The surface this nanobody covered on the outer membrane lipoprotein Omp16 from Algibacter lectus was a patch of loops and adjoining helix, with exposed aromatic rings among charged side chains. Every structure and binding outcome below came from computation, and nothing was measured.

Target sequence (possibly a single domain): MDTDGKPIAFVETDSDGNYDINIDRDTDYKLQVTKDGYIEDSRDITSKNIDKNVSTITEDFVLNKIQEPTPTVEPYPIVELAPIYFDFDKSTIRDQDTDGLNRIVDLMLNTYPEMAIEIESHTDSRGPAEYNKRLSVKRAKSTYNYLIEHGVNKDRIVSFKGLGEEQLVNECDGSIKCSKAQHELNRRTQFIVSKIK

Starting nanobody: EVQLVESGGGLVQAGGSLRLFCAASGFTLDNSMVAWLRQAPGKRREWVALISVEGDTFYADSVKDRFTISRDNAKNTVSLQMNSLKPEDTAIYFCARFSEDSPPLWGQGTQVTVSS

A model of the two together, with the target as the first chain:
């Protein structure tokens, strides 16, 4: 997408996940990656200040699958709630995550008025483990406060806790080099449905 | 060249004080999470103190109220004031910088020895 939001190019990835798009030099772009059933990701890229002899810019993406709630079905309903994510070393709710939180609020108030959840928050693997445990508790508290402030009764939240870097969703444990996007997948709050009705 | 260099270590009597410095070159610390860790002989490396991107400070229980971490953005340094030192504080002290855009960066370490 260009700076005014209109798509200027579209490409589908090949069977190995590779893609190639021609762009103009000295131009800012927003690269948006979408796939049905996955959370969109986007990045700003620029061809400004690139050496004349450089003809390629490489950007890699790792997409998360959207966790969608399922309707109540006898004998059991399975409802999975999509996680939200955090910036590095921050515990504040990002503006881009409020839509996801508001969907959870709507589900709990209107669709499943007896639903109860547990909140578990996490960090990436960067930083001391004890600090990351504390940061994840702050992330869980921020998420809890958001839900309460938007009308969810506190009895509907069974617990909230931080797990630090103990449950990474990928191999980014410090033993390999990982991208910013790969680390972001671990900076998250997950919602566990403990009761539907 | 991007590096962290620790200084200020040495030998001190129990009950004494030292101030360690972590100086960055080739980059700025002002938007970074910086931690001090230490490794005593035969022990695993453990964290000691941290200053967050937002400037909040956090300490291991074993050093709380004795150690103070601070950042000086004008000098591009982070320091660790260590008071009331005990023999169990003897270790190599490392500073480390964590950021969103770069891999973790470690200093080479500075020896602190506390004699009884």

Residues are numbered sequentially along each chain, without an antibody numbering scheme. In the starting model, CDR1 and CDR2 lay against the target's Phe88, Asp89 and Tyr131, while CDR3 reached its Arg126, Lys180 and Arg187. Each variant was made from the best design so far, called the parent, and compared with it.

Binding was evaluated for M33I, which hurt it in the prediction. The binder's Met33, in CDR1, had rested against the target's Phe88, Asp89 and Tyr131, and the isoleucine variant could not be placed with confidence. A flexible, unbranched chain may fit between those rings better than a shorter, branched one.

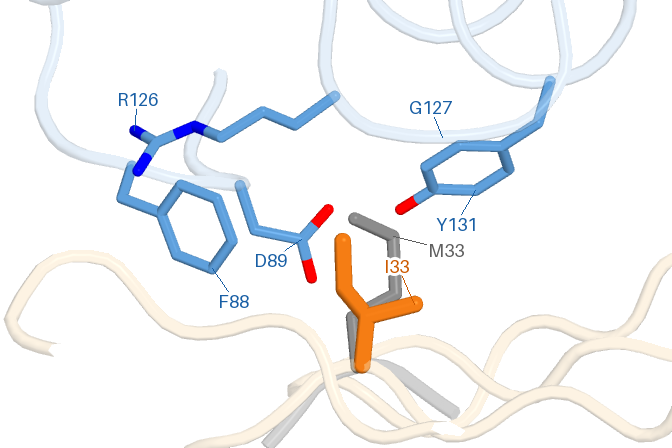
M33I is shown near the target's Phe88, Asp89 and Tyr131, with the old side chain in gray, the new one in orange and target residues in blue. These views use one predicted model apiece and draw its polar contacts as dashes; only those that persist from model to model count as bonds in the text.

With S99R, predicted binding suffered. Ser99, in CDR3, had hydrogen-bonded through its backbone to the target's Arg126, and arginine left no reliable binding model. Extra bulk and positive charge near a target arginine were plausible causes.

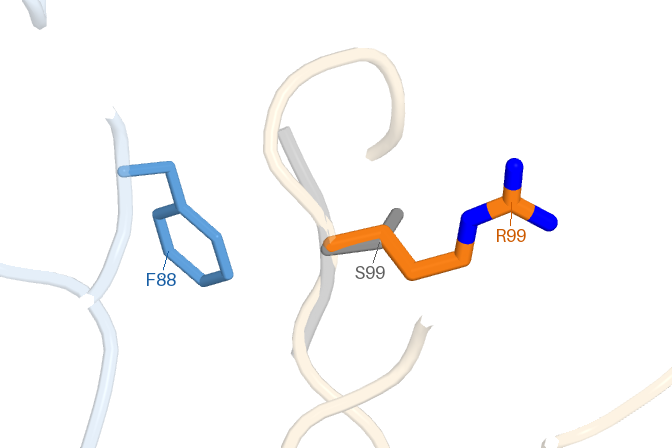
S99R is shown near the target's Phe88, with the variant laid onto the parent's pose.

For E100D, computed affinity improved greatly over the parent. Glu100, in CDR3, had touched the target's Phe88 and Lys180, formed a salt bridge with Arg187 and made a backbone hydrogen bond to Arg126, but it also sat near the negatively charged Asp87. Aspartate kept the packing, bridged both arginines and no longer crowded Asp87, so the shorter chain apparently placed the same charge better. Elsewhere, the binder's Asp56 paired with the target's Lys138, and Ser52 replaced Met33 against the target's Tyr131. This variant became the parent.

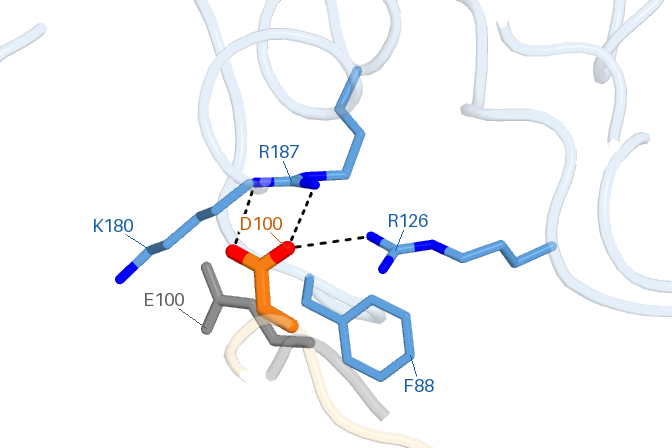
E100D is shown with the target's Phe88, Arg126, Lys180 and Arg187.

F58Q was likely a wash for predicted binding. Phe58, in CDR2, had leaned on the target's Pro128, Glu130 and Tyr131. Glutamine retained Tyr131 and hydrogen-bonded to Arg134, while nearby contacts shuffled and the Asp56 salt bridge dropped out. The gains may have offset the losses, and the parent stayed.

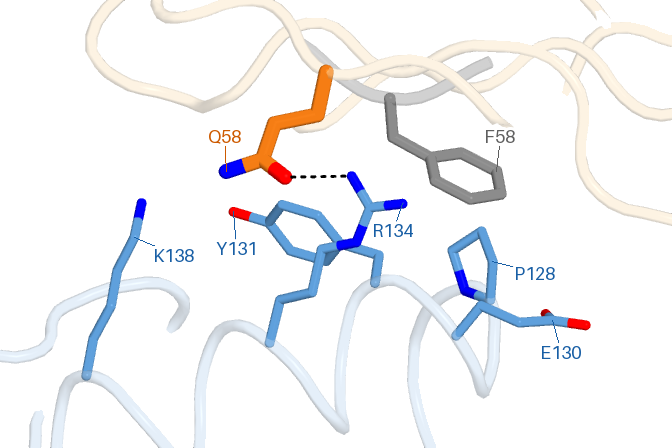
F58Q is shown with the target's Pro128, Glu130, Tyr131 and Arg134.

Binding was evaluated for E54D, which neither helped nor hurt in the model. Glu54, in CDR2, had simply touched the target's Lys90, whereas aspartate formed a salt bridge with it. Exposed ion pairs often gain little over contact with water, which may explain the tie. The edit was not kept here.

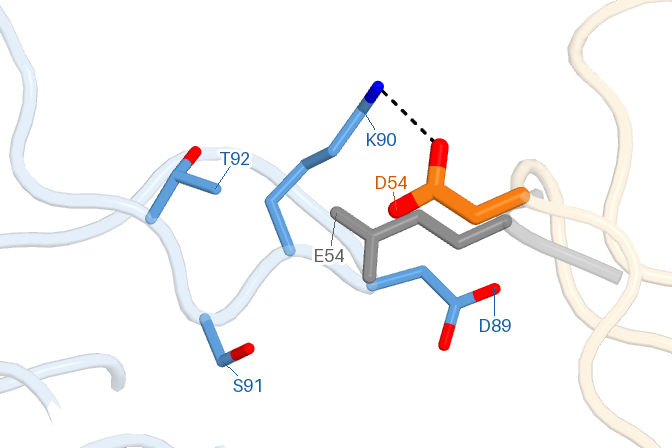
E54D is shown beside the target's Asp89 and Lys90.

With D100R, predicted binding suffered badly. Asp100 had paired with the target's Arg126 and Arg187 and touched Phe88 and Lys180, but the arginine variant had no dependable pose. Reversing the charge in such a basic site presumably turned attraction into repulsion.

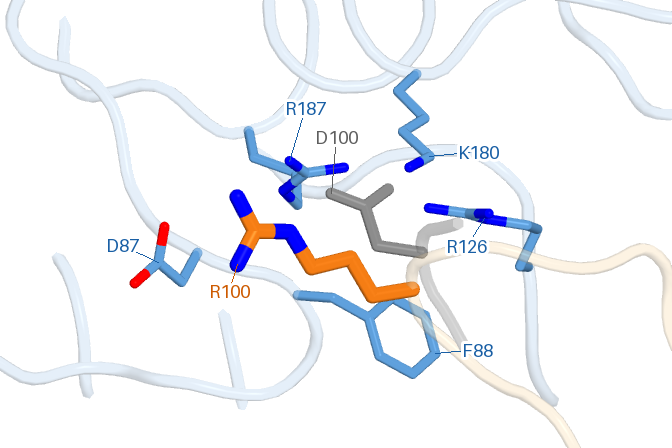
D100R is shown among the target's Phe88, Arg126, Lys180 and Arg187.

For S52I+T57I, computed affinity fell far below the parent's. In CDR2, Ser52 had touched the target's Tyr131, and the backbone of Thr57 had hydrogen-bonded to its Arg134. No trustworthy complex emerged with the isoleucines. Crowding was possible, but this variant could not separate the two edits.

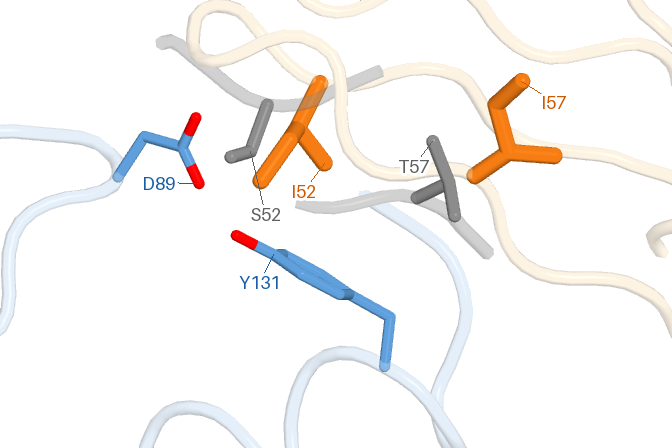
S52I+T57I is shown near the target's Asp89 and Tyr131.

S52T was likely a major setback for predicted binding. Where serine had sat against the target's Tyr131, threonine only grazed it and Asp89. The binder shifted, and although Met33 and Trp47 gained contact with Tyr131, Val53 lost its packing and backbone hydrogen bond to Asp89. So much disruption from an added methyl suggested little room for branching at this position, which could also account for the isoleucine result.

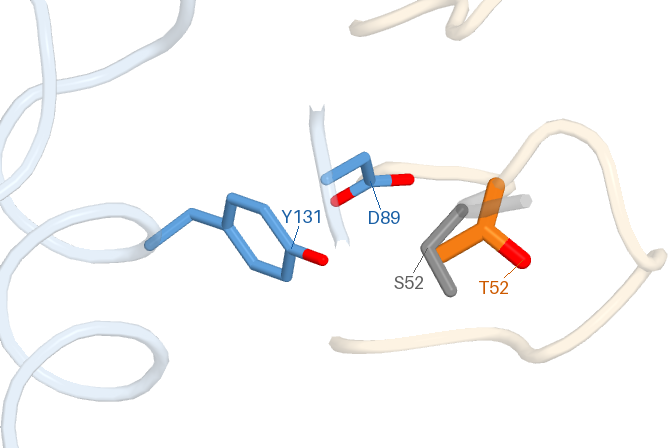
S52T is shown with the target's Asp89 and Tyr131.

Binding was evaluated for F98Y, which helped it in the prediction. In the parent, Phe98 of CDR3 had touched the target's Phe88, whereas tyrosine lay along Arg126, Gly127 and Pro128. The binder's Trp47 picked up the target's Glu130 and Arg134, and Met33 regained Tyr131, though some contacts lapsed, including the Asp56 salt bridge. No hydrogen bond appeared for the hydroxyl, so better seating was the likelier explanation. This became the parent.

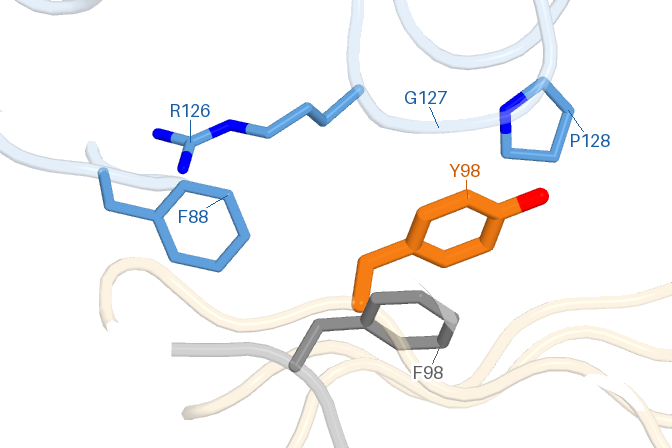
F98Y is shown with the target's Phe88, Arg126, Gly127 and Pro128.

With E54D+F58P, modelled binding improved. Asp54 added a salt bridge to its contact with the target's Lys90. Proline kept Phe58's contact with the target's Tyr131 but gave up Lys138, which paired with the binder's Asp56 again. Proline may have stiffened the backbone or cleared room for that pairing. However, E54D had been neutral only on an earlier parent and F58P was never tried alone, so the credit belonged to the pair. Both edits were carried forward.

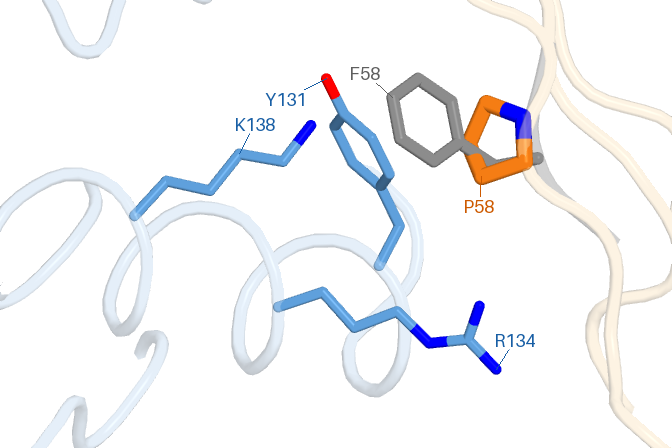
F58P is shown with the target's Tyr131, Arg134 and Lys138.

For T57P, predicted affinity diminished versus the parent. Neither threonine nor proline touched the target consistently here, yet the binder's Val53 lost its hold on the target's Phe88 and Asp89, including the backbone hydrogen bond. Proline probably distorted CDR2, moving a contact several residues away.

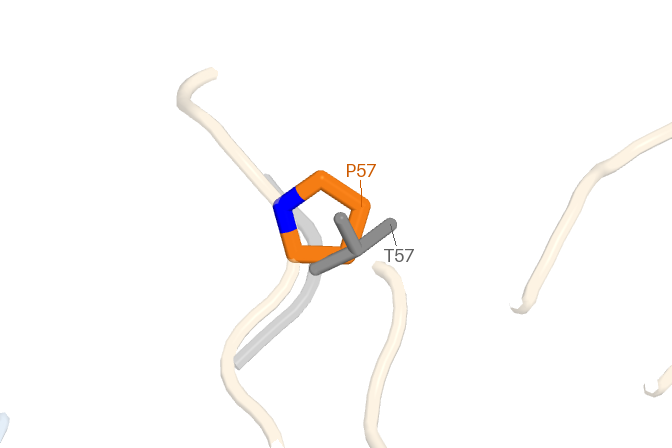
T57P is shown with no target residue near enough to draw.

V53T was likely a wash for computed binding. Valine, in CDR2, had nestled against the target's Phe88, Asp89 and Lys90. The similarly shaped threonine kept Phe88, Asp89 and the backbone hydrogen bond, and added a side-chain bond to Asp89. Losing Lys90 and the Asp56 salt bridge may have cancelled that gain, and the parent stayed.

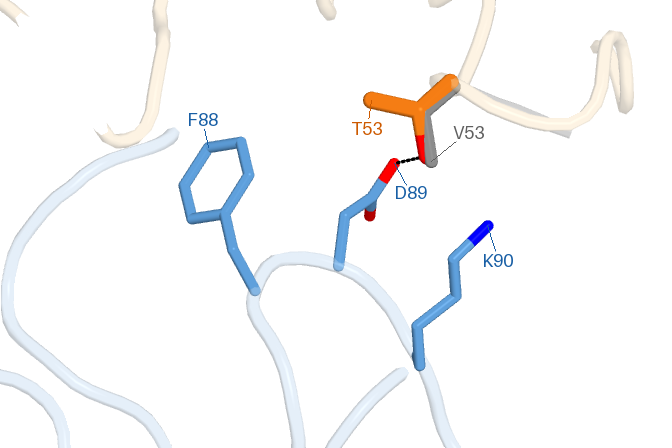
V53T is shown with the target's Phe88, Asp89 and Lys90.

Binding was evaluated for S52D, which made no real difference to the prediction. Serine had only brushed the target's Asp89 and Tyr131 in this parent. Aspartate put a like charge near Asp89 and the Asp56 salt bridge disappeared, while the binder's Leu37 gained the target's Pro128. The contacts did not readily explain the tolerance, although aspartate lacks the beta branch of threonine and isoleucine. The edit was not kept.

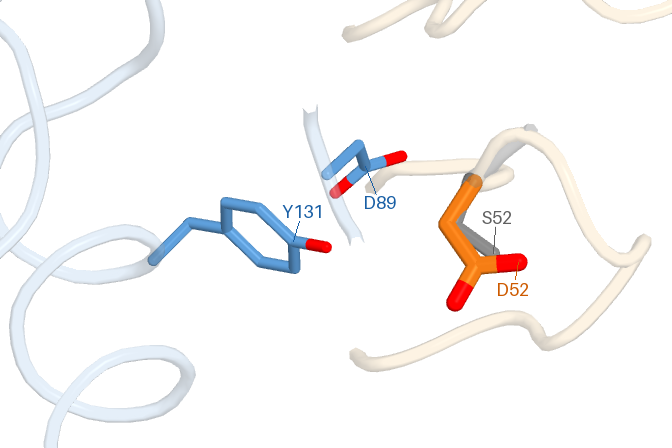
S52D is shown near the target's Asp89 and Tyr131.

With V53T+P58V, predicted binding suffered. Thr53 made the same contacts as before, and Val58 touched the target's Arg134 as well as Tyr131. However, the binder's Asp54 stopped packing against Lys90, and Asp56 lost Lys138. Since V53T alone had been neutral on this parent, suspicion fell on replacing the proline, by itself or in combination.

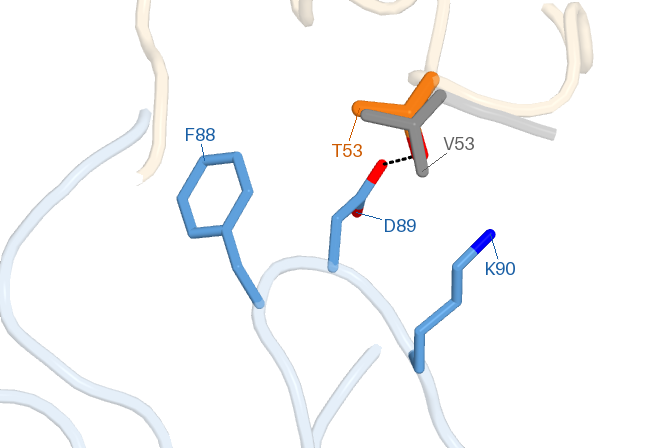
V53T, from V53T+P58V, is shown with the target's Phe88, Asp89 and Lys90.

For L50Q, computed affinity dropped below the parent's. Leu50, in CDR2, had spanned the target's Pro128 and Tyr131, while glutamine reached only Tyr131. The binder's Ser52 gained a hydrogen bond to Tyr131, but Asp54 lost Lys90 altogether. A polar amide probably suited this hydrophobic spot less well.

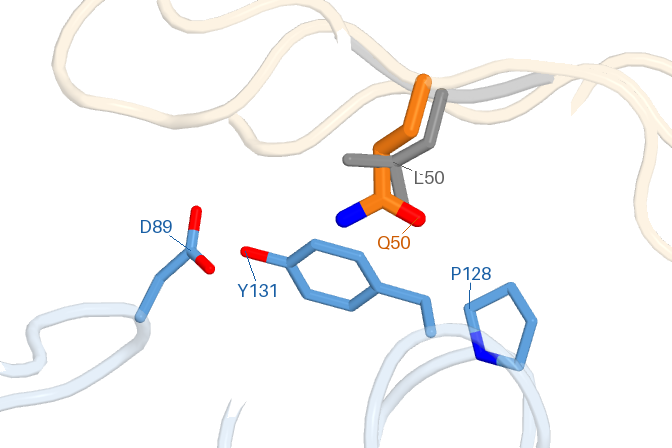
L50Q is shown with the target's Asp89, Pro128 and Tyr131.

The best design overall carried E54D+F58P+F98Y+E100D. It had a confidently modelled interface and was predicted to bind far better than the starting nanobody.

Final sequence: EVQLVESGGGLVQAGGSLRLFCAASGFTLDNSMVAWLRQAPGKRREWVALISVDGDTPYADSVKDRFTISRDNAKNTVSLQMNSLKPEDTAIYFCARYSDDSPPLWGQGTQVTVSS

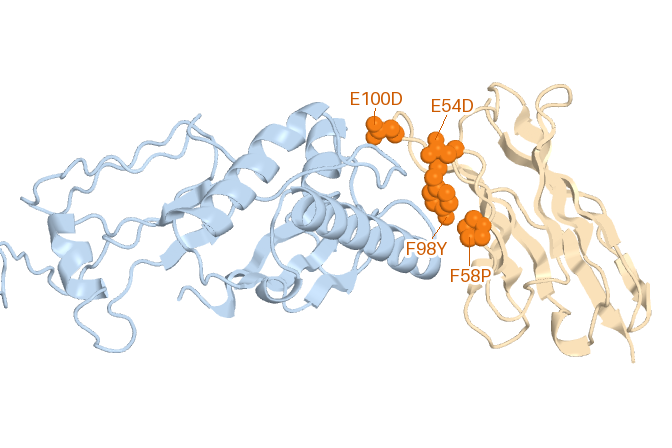
The final complex is shown with the target in pale blue, the binder in pale orange and the changed side chains as orange spheres.

For this target, the predictions favored a short acid at binder position 100, facing the target's Arg126 and Arg187, and tyrosine at 98 along its Arg126 to Pro128 loop. They favored hydrophobic cover for the target's Phe88, Pro128 and Tyr131, supplied by Met33 and Leu50 alongside the untested Trp47. In CDR2, they favored valine or threonine at 53, with its backbone bonded to the target's Asp89, and Asp54 together with Pro58. The binder's Asp56, Asp61 and Asp101 met the target's Lys138, Arg134 and Lys180 respectively, but were never varied.

The predictions disfavored arginine at binder positions 99 and 100, beta-branched side chains at 33 and 52, glutamine at 50 and proline at 57. They also gave little reward for an added hydrogen bond or salt bridge on its own, as at positions 53, 54 and 58.